Nanobody edits against a DUF1904 protein from Oceanisphaera

A helical glutamine, hydrogen-bonded to the starting nanobody's CDR2 loop, marks this site on the DUF1904 domain-containing protein from Oceanisphaera. The structures here are models, and every outcome is a prediction computed from them rather than a measurement.

Target sequence: MPHLRFRGLSRVIVKEISKTLVTTLAPVVDSPENHFVLEFIPAEFVYDGLNVAGQPLVEVLWFSRPQALQDQVAELITQALRAHLEPEQNICVIFTPLTGQQYYENGQHYG

Starting nanobody: QVQLQESGGGLVQPGGSLRLSCAASGTISSISVLGWYRQAPGKERELVASITGSGSAYYAESVEGRFTISRDNVKNTLYLQMNSLKPEDTAMYYCRDFLDQSWGQGTQVTVSS

Co-folded model of the target and the binder:
Amino acid sequence: MPHLRFRGLSRVIVKEISKTLVTTLAPVVDSPENHFVLEFIPAEFVYDGLNVAGQPLVEVLWFSRPQALQDQVAELITQALRAHLEPEQNICVIFTPLTGQQYYENGQHYG
Amino acid sequence: QVQLQESGGGLVQPGGSLRLSCAASGTISSISVLGWYRQAPGKERELVASITGSGSAYYAESVEGRFTISRDNVKNTLYLQMNSLKPEDTAMYYCRDFLDQSWGQGTQVTVSS
């Protein structure tokens, strides 16, 4: 059940990439498209007491997959974002694995 | 939407090799993932291998070490080199463009003595 959380990006970019990203990712992770949750998270970035420019950051909370599939997912997310960002901007993708016992829907876990 | 056509299937003895090809009727997006699936009689299609535009490959555990997926982004062609073939590899093999959601018509691979 992939949850994708987007920080350091504009709402417009996240909405635009949402049109195709799930279609591309679903076959890679072998998950139905309606299992994907995409969240836009407004965030402020700070350094040394000041607001600074945000860094594009995507968190993927999911039931883990082999490293080779994880690499493919990271590449696809990065490519989807790169099309809307400057070439020199760093894009970070972080994976947080969940077990079925840690994910509840309507009070029931998937374990 | 591109049209996909598989070729290279056939009858082969156990331990043999085949090379499958999948030709596209047009340009495949460099950001699309391409994959090979197979379907044996009475079973569901299963992903055999996939490859990104940069060449990052995934293999199902049952074929890892024996099959090699590759793509030619200039020729818009996907390949599957199948070595050390086993009777359980017998199936109809399909290529798929993940972004475009398109499938080929399939090519039969039969491994028997």

Numbering runs sequentially along each chain, not by an antibody scheme. The glutamine is the target's Gln72, with Glu75 a helical turn away. From CDR2, Ser50 and Ser56 hydrogen-bond to Gln72, Thr52 and Ser54 bond to Glu75, and Tyr58 lies on Ala68 and Leu69. From CDR1, Ile31 meets the target's Gln79, and Val33 its Val28 and Leu76. From CDR3, Arg96, Phe98 and Gln101 cover a target helix bearing Thr23, Pro27 and Val28. This design is the first parent, and any candidate that outscores its parent takes over that role.

Asparagine in place of the binder's Arg96 scores far below the parent. The arginine rests against the target's Pro27, and without it the model finds no convincing placement for the nanobody. Asparagine may be too short to fill the same space at the base of CDR3.

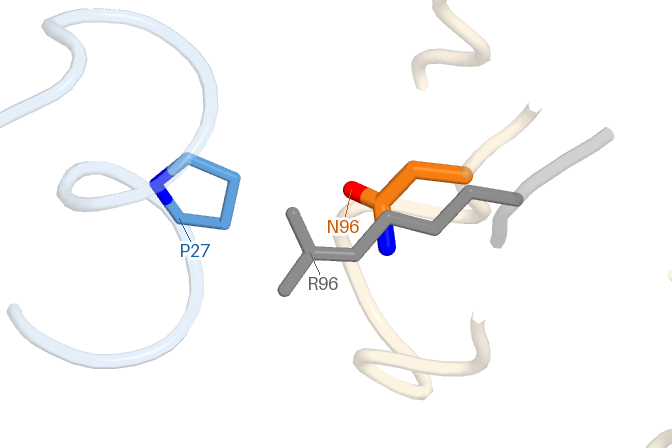
Asparagine in place of Arg96 beside Pro27, with the old side chain gray, the new one orange and the target blue. Throughout, dashed lines are the polar contacts of just the one model drawn; the description keeps to bonds found in a majority of the models.

Glutamate in place of Ser54 in CDR2 is expected to hurt badly. The serine bonds to the target's Glu75 through both backbone and side chain, whereas the candidate has no reliable docking. Repulsion between neighboring carboxylates is the likely cause.

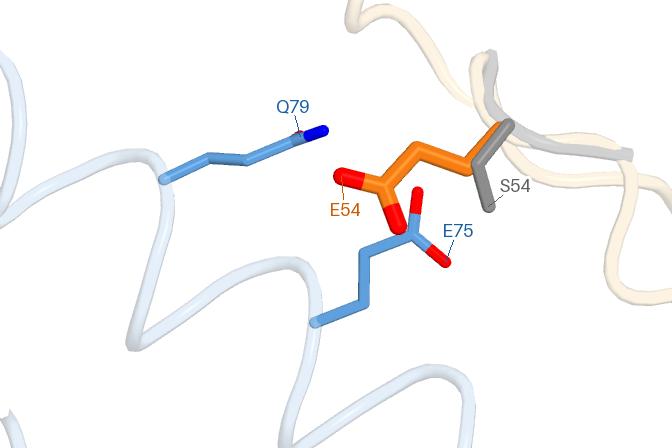
Glutamate in place of Ser54, overlaid on the parent's pose near the target's Glu75 and Gln79.

A candidate with tryptophan in place of Phe98 and tyrosine in place of Leu99 scores far below the parent. In CDR3, Phe98 covers the target's Pro27 and Val28, while Leu99 grazes Thr23 and Thr24. With both enlarged, the binding orientation becomes uncertain. Crowding is plausible, but either edit could be responsible.

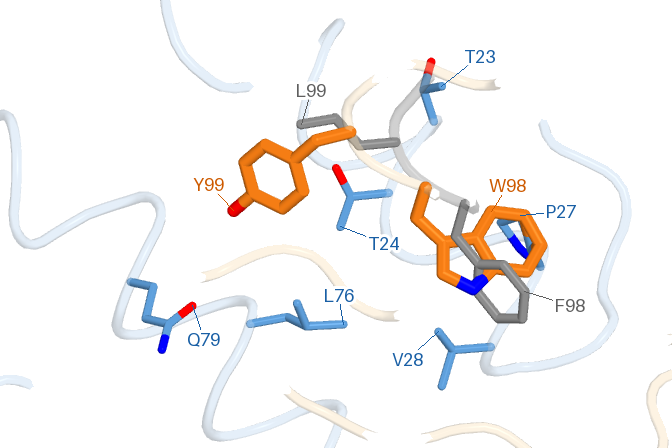
Tryptophan and tyrosine in place of Phe98 and Leu99, near the target's Thr23, Thr24, Pro27 and Val28.

Asparagine in place of Ser56 is expected to help, and this candidate becomes the parent. The CDR2 residue keeps its backbone hydrogen bond to the target's Gln72 and adds a bond to Glu75, probably because the amide reaches farther than the hydroxyl. Elsewhere, the binder's Tyr58 gains contact with Pro66, while its Arg96 and Gln101 lose their packing against Pro27 and Thr23.

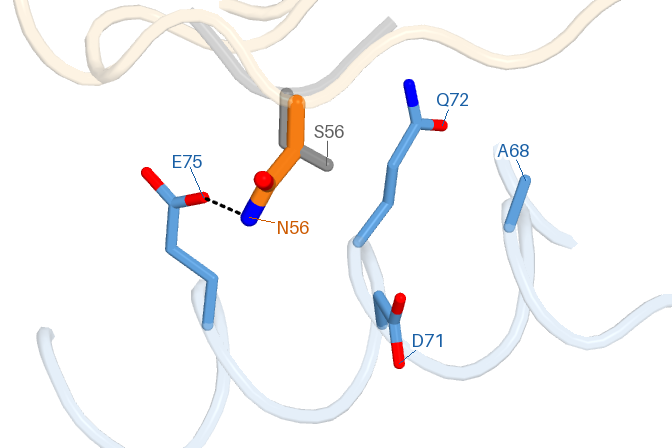
Asparagine in place of Ser56, with the target's Ala68, Asp71, Gln72 and Glu75.

With histidine in place of Ser50, the design scores far below its new parent. This serine at the start of CDR2 makes backbone and side-chain hydrogen bonds with the target's Gln72. Histidine leaves no dependable model of the complex, suggesting that a ring does not fit here.

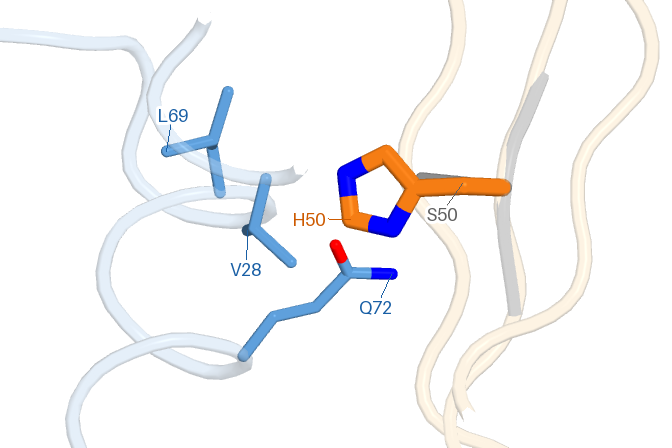
Histidine in place of Ser50, overlaid on the parent's pose near the target's Val28, Leu69 and Gln72.

Asparagine in place of the same Ser50 is also expected to hurt severely. An amide could in principle bond to the target's Gln72, yet the docking is again unresolved. The position seems to need serine's small size or its exact geometry, beyond mere polarity.

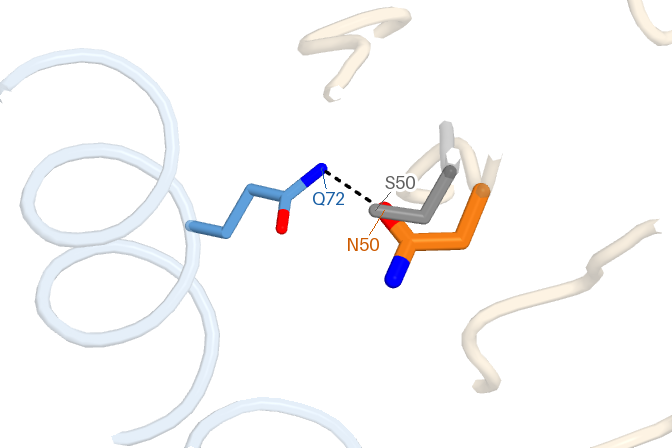
Asparagine in place of Ser50, beside the target's Gln72.

Arginine in place of the binder's Phe98 scores far below the parent. The ring that lies over the target's Pro27 and Val28 is gone, and no credible arrangement emerges. Those nonpolar side chains presumably offer a flexible, charged group little in return for shedding its water.

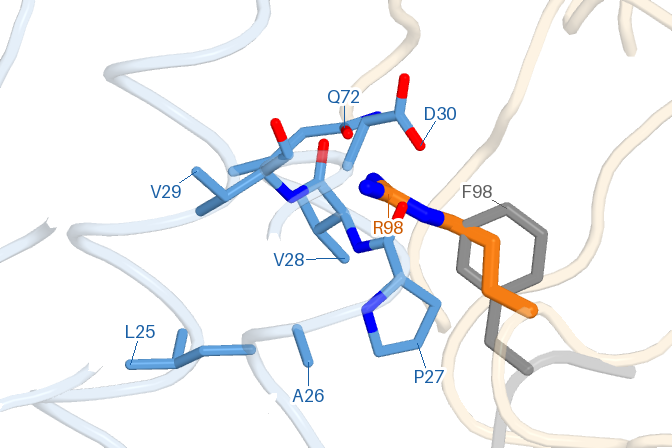
Arginine in place of Phe98, overlaid on the parent's pose near the target's Leu25 through Asp30 and Gln72.

Threonine in place of Ser32 in CDR1 is expected to help greatly, and it is carried forward. Neither residue keeps a consistent contact with the target. Instead, the binder's Val33 gains packing against the target's Thr24, and its Leu99 and Gln101 against Thr23. The branched side chain may steady the loop and reseat the nanobody, though its own contacts cannot explain the gain.

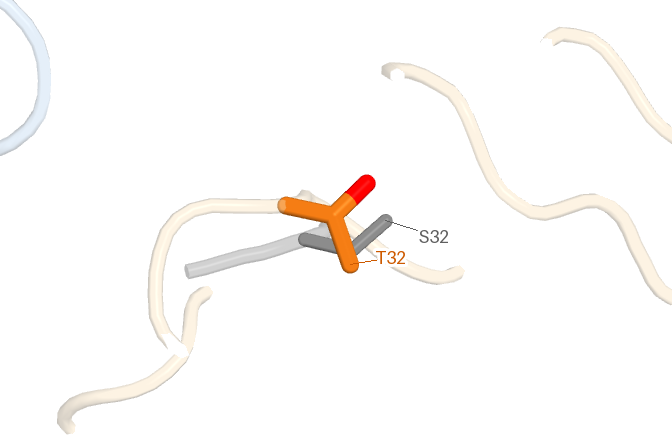
Threonine in place of Ser32, with no target residue near enough to draw.

Asparagine in place of Gly53 scores about level with the parent, which stays. Either residue at this CDR2 position only brushes the target's Glu75. The binder's Ile31 and Leu99 settle against Gln79 and Thr20 respectively, but these added contacts bring no clear predicted benefit.

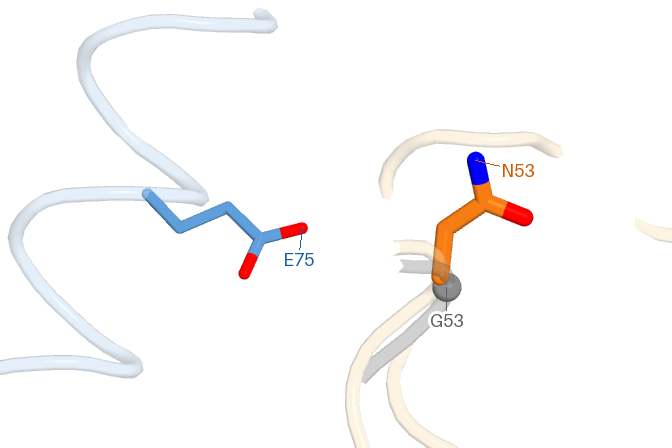
Asparagine in place of Gly53, beside the target's Glu75.

Leucine in place of Ile31 in CDR1 is expected to make little difference and is not kept. In this parent, isoleucine only skims the target's Thr24, Leu76 and Gln79. Leucine sits more firmly against Gln79, but the position appears to accept either shape.

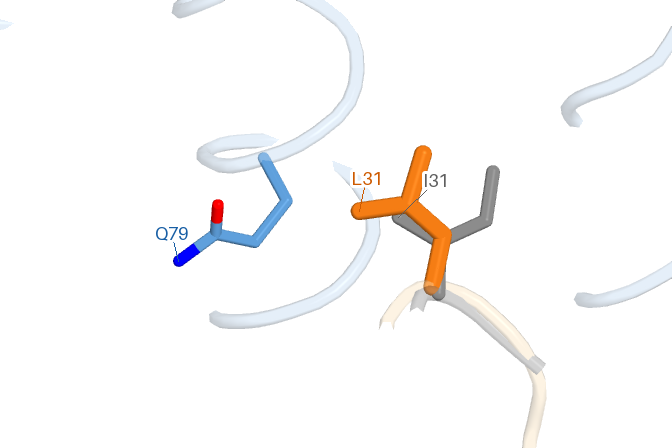
Leucine in place of Ile31, beside the target's Gln79.

Together, proline in place of Val33 and aspartate in place of Ser54 score far below the parent. The valine nestles among the target's Thr24, Val28 and Leu76, and the serine bonds to Glu75, but the edited nanobody cannot be placed with confidence. Proline could distort CDR1 and aspartate could repel Glu75, and this candidate does not separate the two.

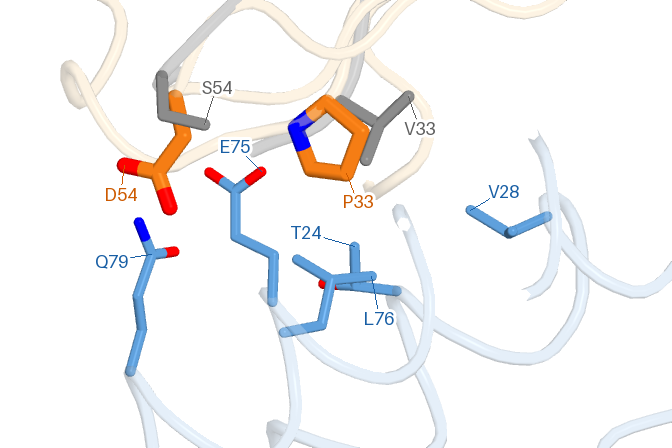
Proline and aspartate in place of Val33 and Ser54, overlaid on the parent's pose near the target's Thr24, Val28, Glu75 and Leu76.

Valine in place of Ile51 leaves the prediction essentially unchanged, so the parent stands. Both versions of this CDR2 residue make only glancing contact with the target's Gln72, so trimming a carbon probably takes little from the interface.

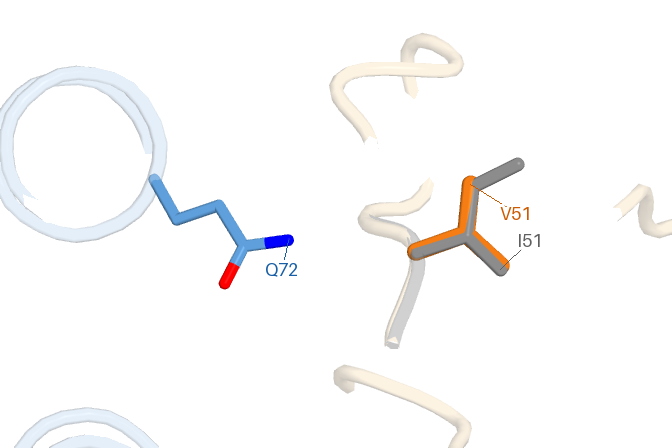
Valine in place of Ile51, beside the target's Gln72.

Glycine in place of the binder's Ser54 scores on a par with the parent and is not adopted. The side-chain hydrogen bond to the target's Glu75 disappears while the backbone bond survives. The hydroxyl thus looks dispensable, which suggests that glutamate's earlier penalty here comes from added charge or bulk.

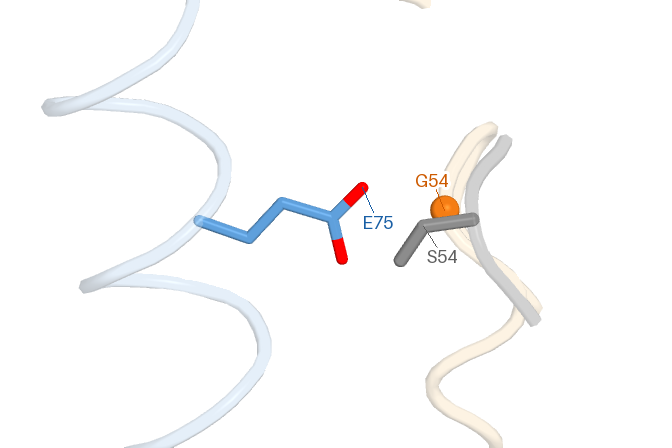
Glycine in place of Ser54, beside the target's Glu75.

Asparagine in place of Val33, combined with phenylalanine in place of Tyr58, is expected to hurt a great deal. The valine occupies a largely nonpolar patch of the target, and the tyrosine spans its Pro66, Ala68 and Leu69. After the edits, no trustworthy pose remains. Burying an amide against the target's Val28 and Leu76 could be costly, but the missing tyrosine hydroxyl may also matter.

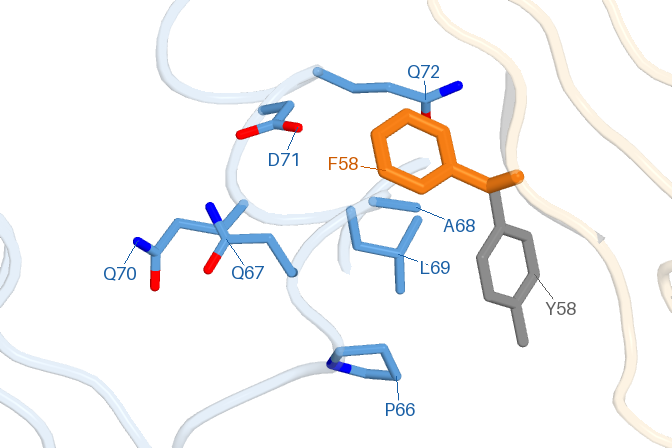
Phenylalanine in place of Tyr58, overlaid on the parent's pose near the target's Pro66 through Gln72.

With serine in place of Thr52 and glutamate in place of Gly53, both in CDR2, the candidate scores far below the parent. Serine keeps the hydrogen bond to the target's Glu75 but loses threonine's packing against Gln72 and Glu75, and the new glutamate puts a negative charge near Glu75. The binder's Val33 also slips off Thr24, although its Ile31 gains contact with Gln79. Lost packing and repulsion may both contribute.

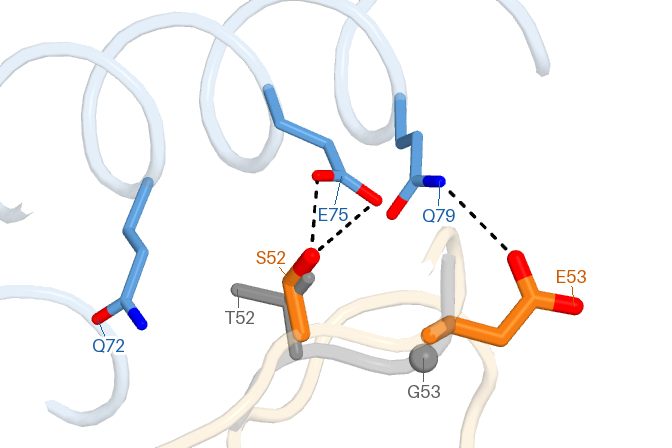
Serine and glutamate in place of Thr52 and Gly53, with the target's Gln72, Glu75 and Gln79.

Asparagine in place of Gly53, now paired with tyrosine in place of Phe98, is expected to help, and both edits pass into the parent. Asn53 still only brushes the target's Glu75, while Tyr98 holds Pro27 and Val28 and extends to Thr24. The binder's Ile31 and Leu99 gain packing against Gln79 and Thr20, and its Gln101 loses a hydrogen bond to the target's Glu33. Since the asparagine alone is neutral, the gain probably comes from tyrosine, by itself or through the pairing.

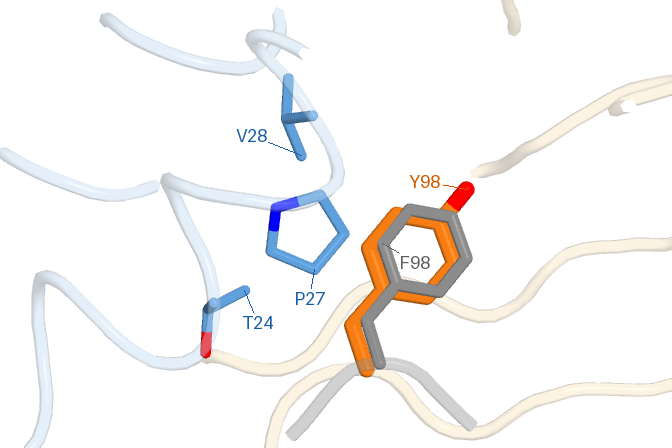
Tyrosine in place of Phe98, with the target's Thr24, Pro27 and Val28.

Leucine in place of the binder's Val33 scores far below this parent. It retains the target's Val28 and Leu76 but loses Thr24. The losses spread, as the binder's Ile31, Arg96 and Tyr98 give up packing against Gln79, Pro27 and Thr24 respectively. The longer side chain may wedge the surfaces apart.

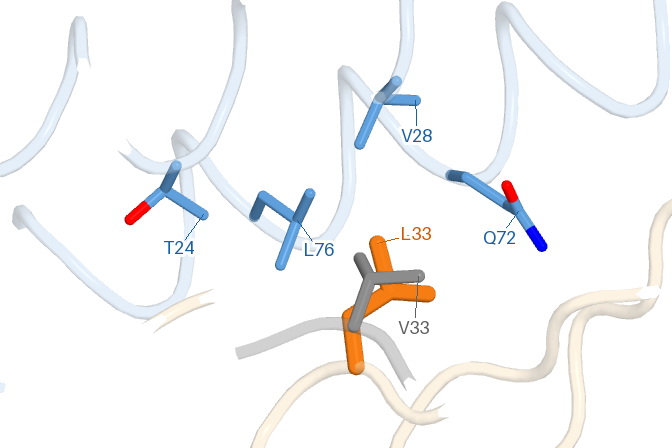
Leucine in place of Val33, with the target's Thr24, Val28, Gln72 and Leu76.

Serine in place of Asn56, a return to the starting CDR2 residue, is expected to hurt. The backbone bond to the target's Gln72 persists, but the bond to Glu75 goes. This supports the idea that reaching Glu75 is what gives asparagine its advantage.

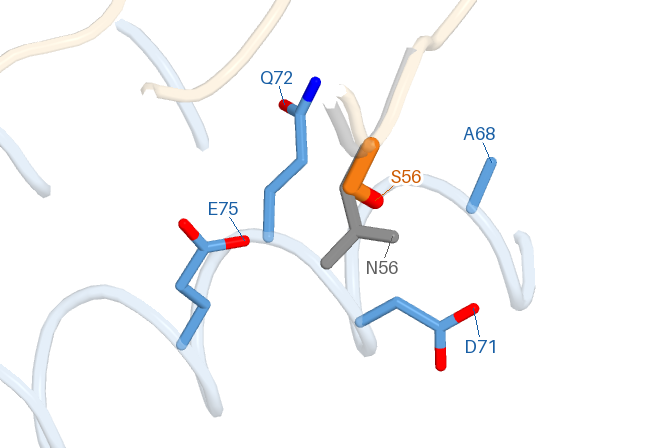
Serine in place of Asn56, with the target's Ala68, Asp71, Gln72 and Glu75.

Tryptophan in place of the binder's Ile51 scores far below the parent. Isoleucine hardly meets the target's Gln72, yet tryptophan leaves the complex poorly defined, so direct contacts explain little. Given that valine is tolerated, the large ring may disrupt the nanobody's own packing beneath CDR2.

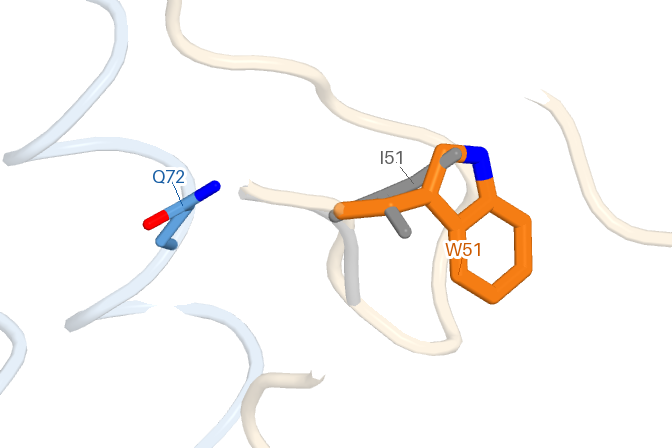
Tryptophan in place of Ile51, overlaid on the parent's pose near the target's Gln72.

The best design overall carries threonine in place of Ser32, asparagine in place of both Gly53 and Ser56, and tyrosine in place of Phe98. It scores far above the starting nanobody, and its interface is predicted with confidence.

Final nanobody: QVQLQESGGGLVQPGGSLRLSCAASGTISSITVLGWYRQAPGKERELVASITNSGNAYYAESVEGRFTISRDNVKNTLYLQMNSLKPEDTAMYYCRDYLDQSWGQGTQVTVSS

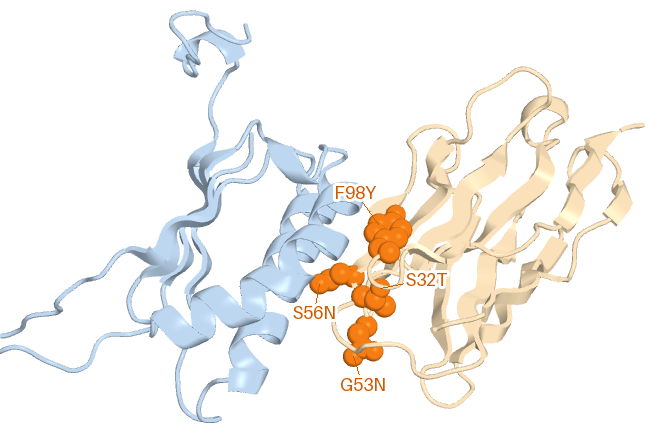
The whole final complex, with the target pale blue, the binder pale orange and the side chains that differ from the start as orange spheres.

Against the target's Gln72 and Glu75, the predictions favor compact, uncharged hydrogen-bonding residues in CDR2: serine at 50, threonine at 52 and asparagine at 56. Binder position 54 accepts serine or glycine, and position 53 glycine or asparagine. Against the target's Thr24, Pro27, Val28 and Leu76, they favor a close fit, with valine at binder position 33 and an aromatic ring at 98, apparently best as tyrosine. Around these, the binder's Tyr58 covers Pro66, Ala68 and Leu69, its Leu99 covers Thr20 and Thr23, and its Arg96 is worth keeping against Pro27. Threonine is preferred at binder position 32, seemingly for indirect support.

The predictions argue against acidic residues near the target's Glu75, arginine at binder position 98, and extra bulk at binder positions 33, 50 and 51. At position 33, even one added carbon is expected to cost a great deal.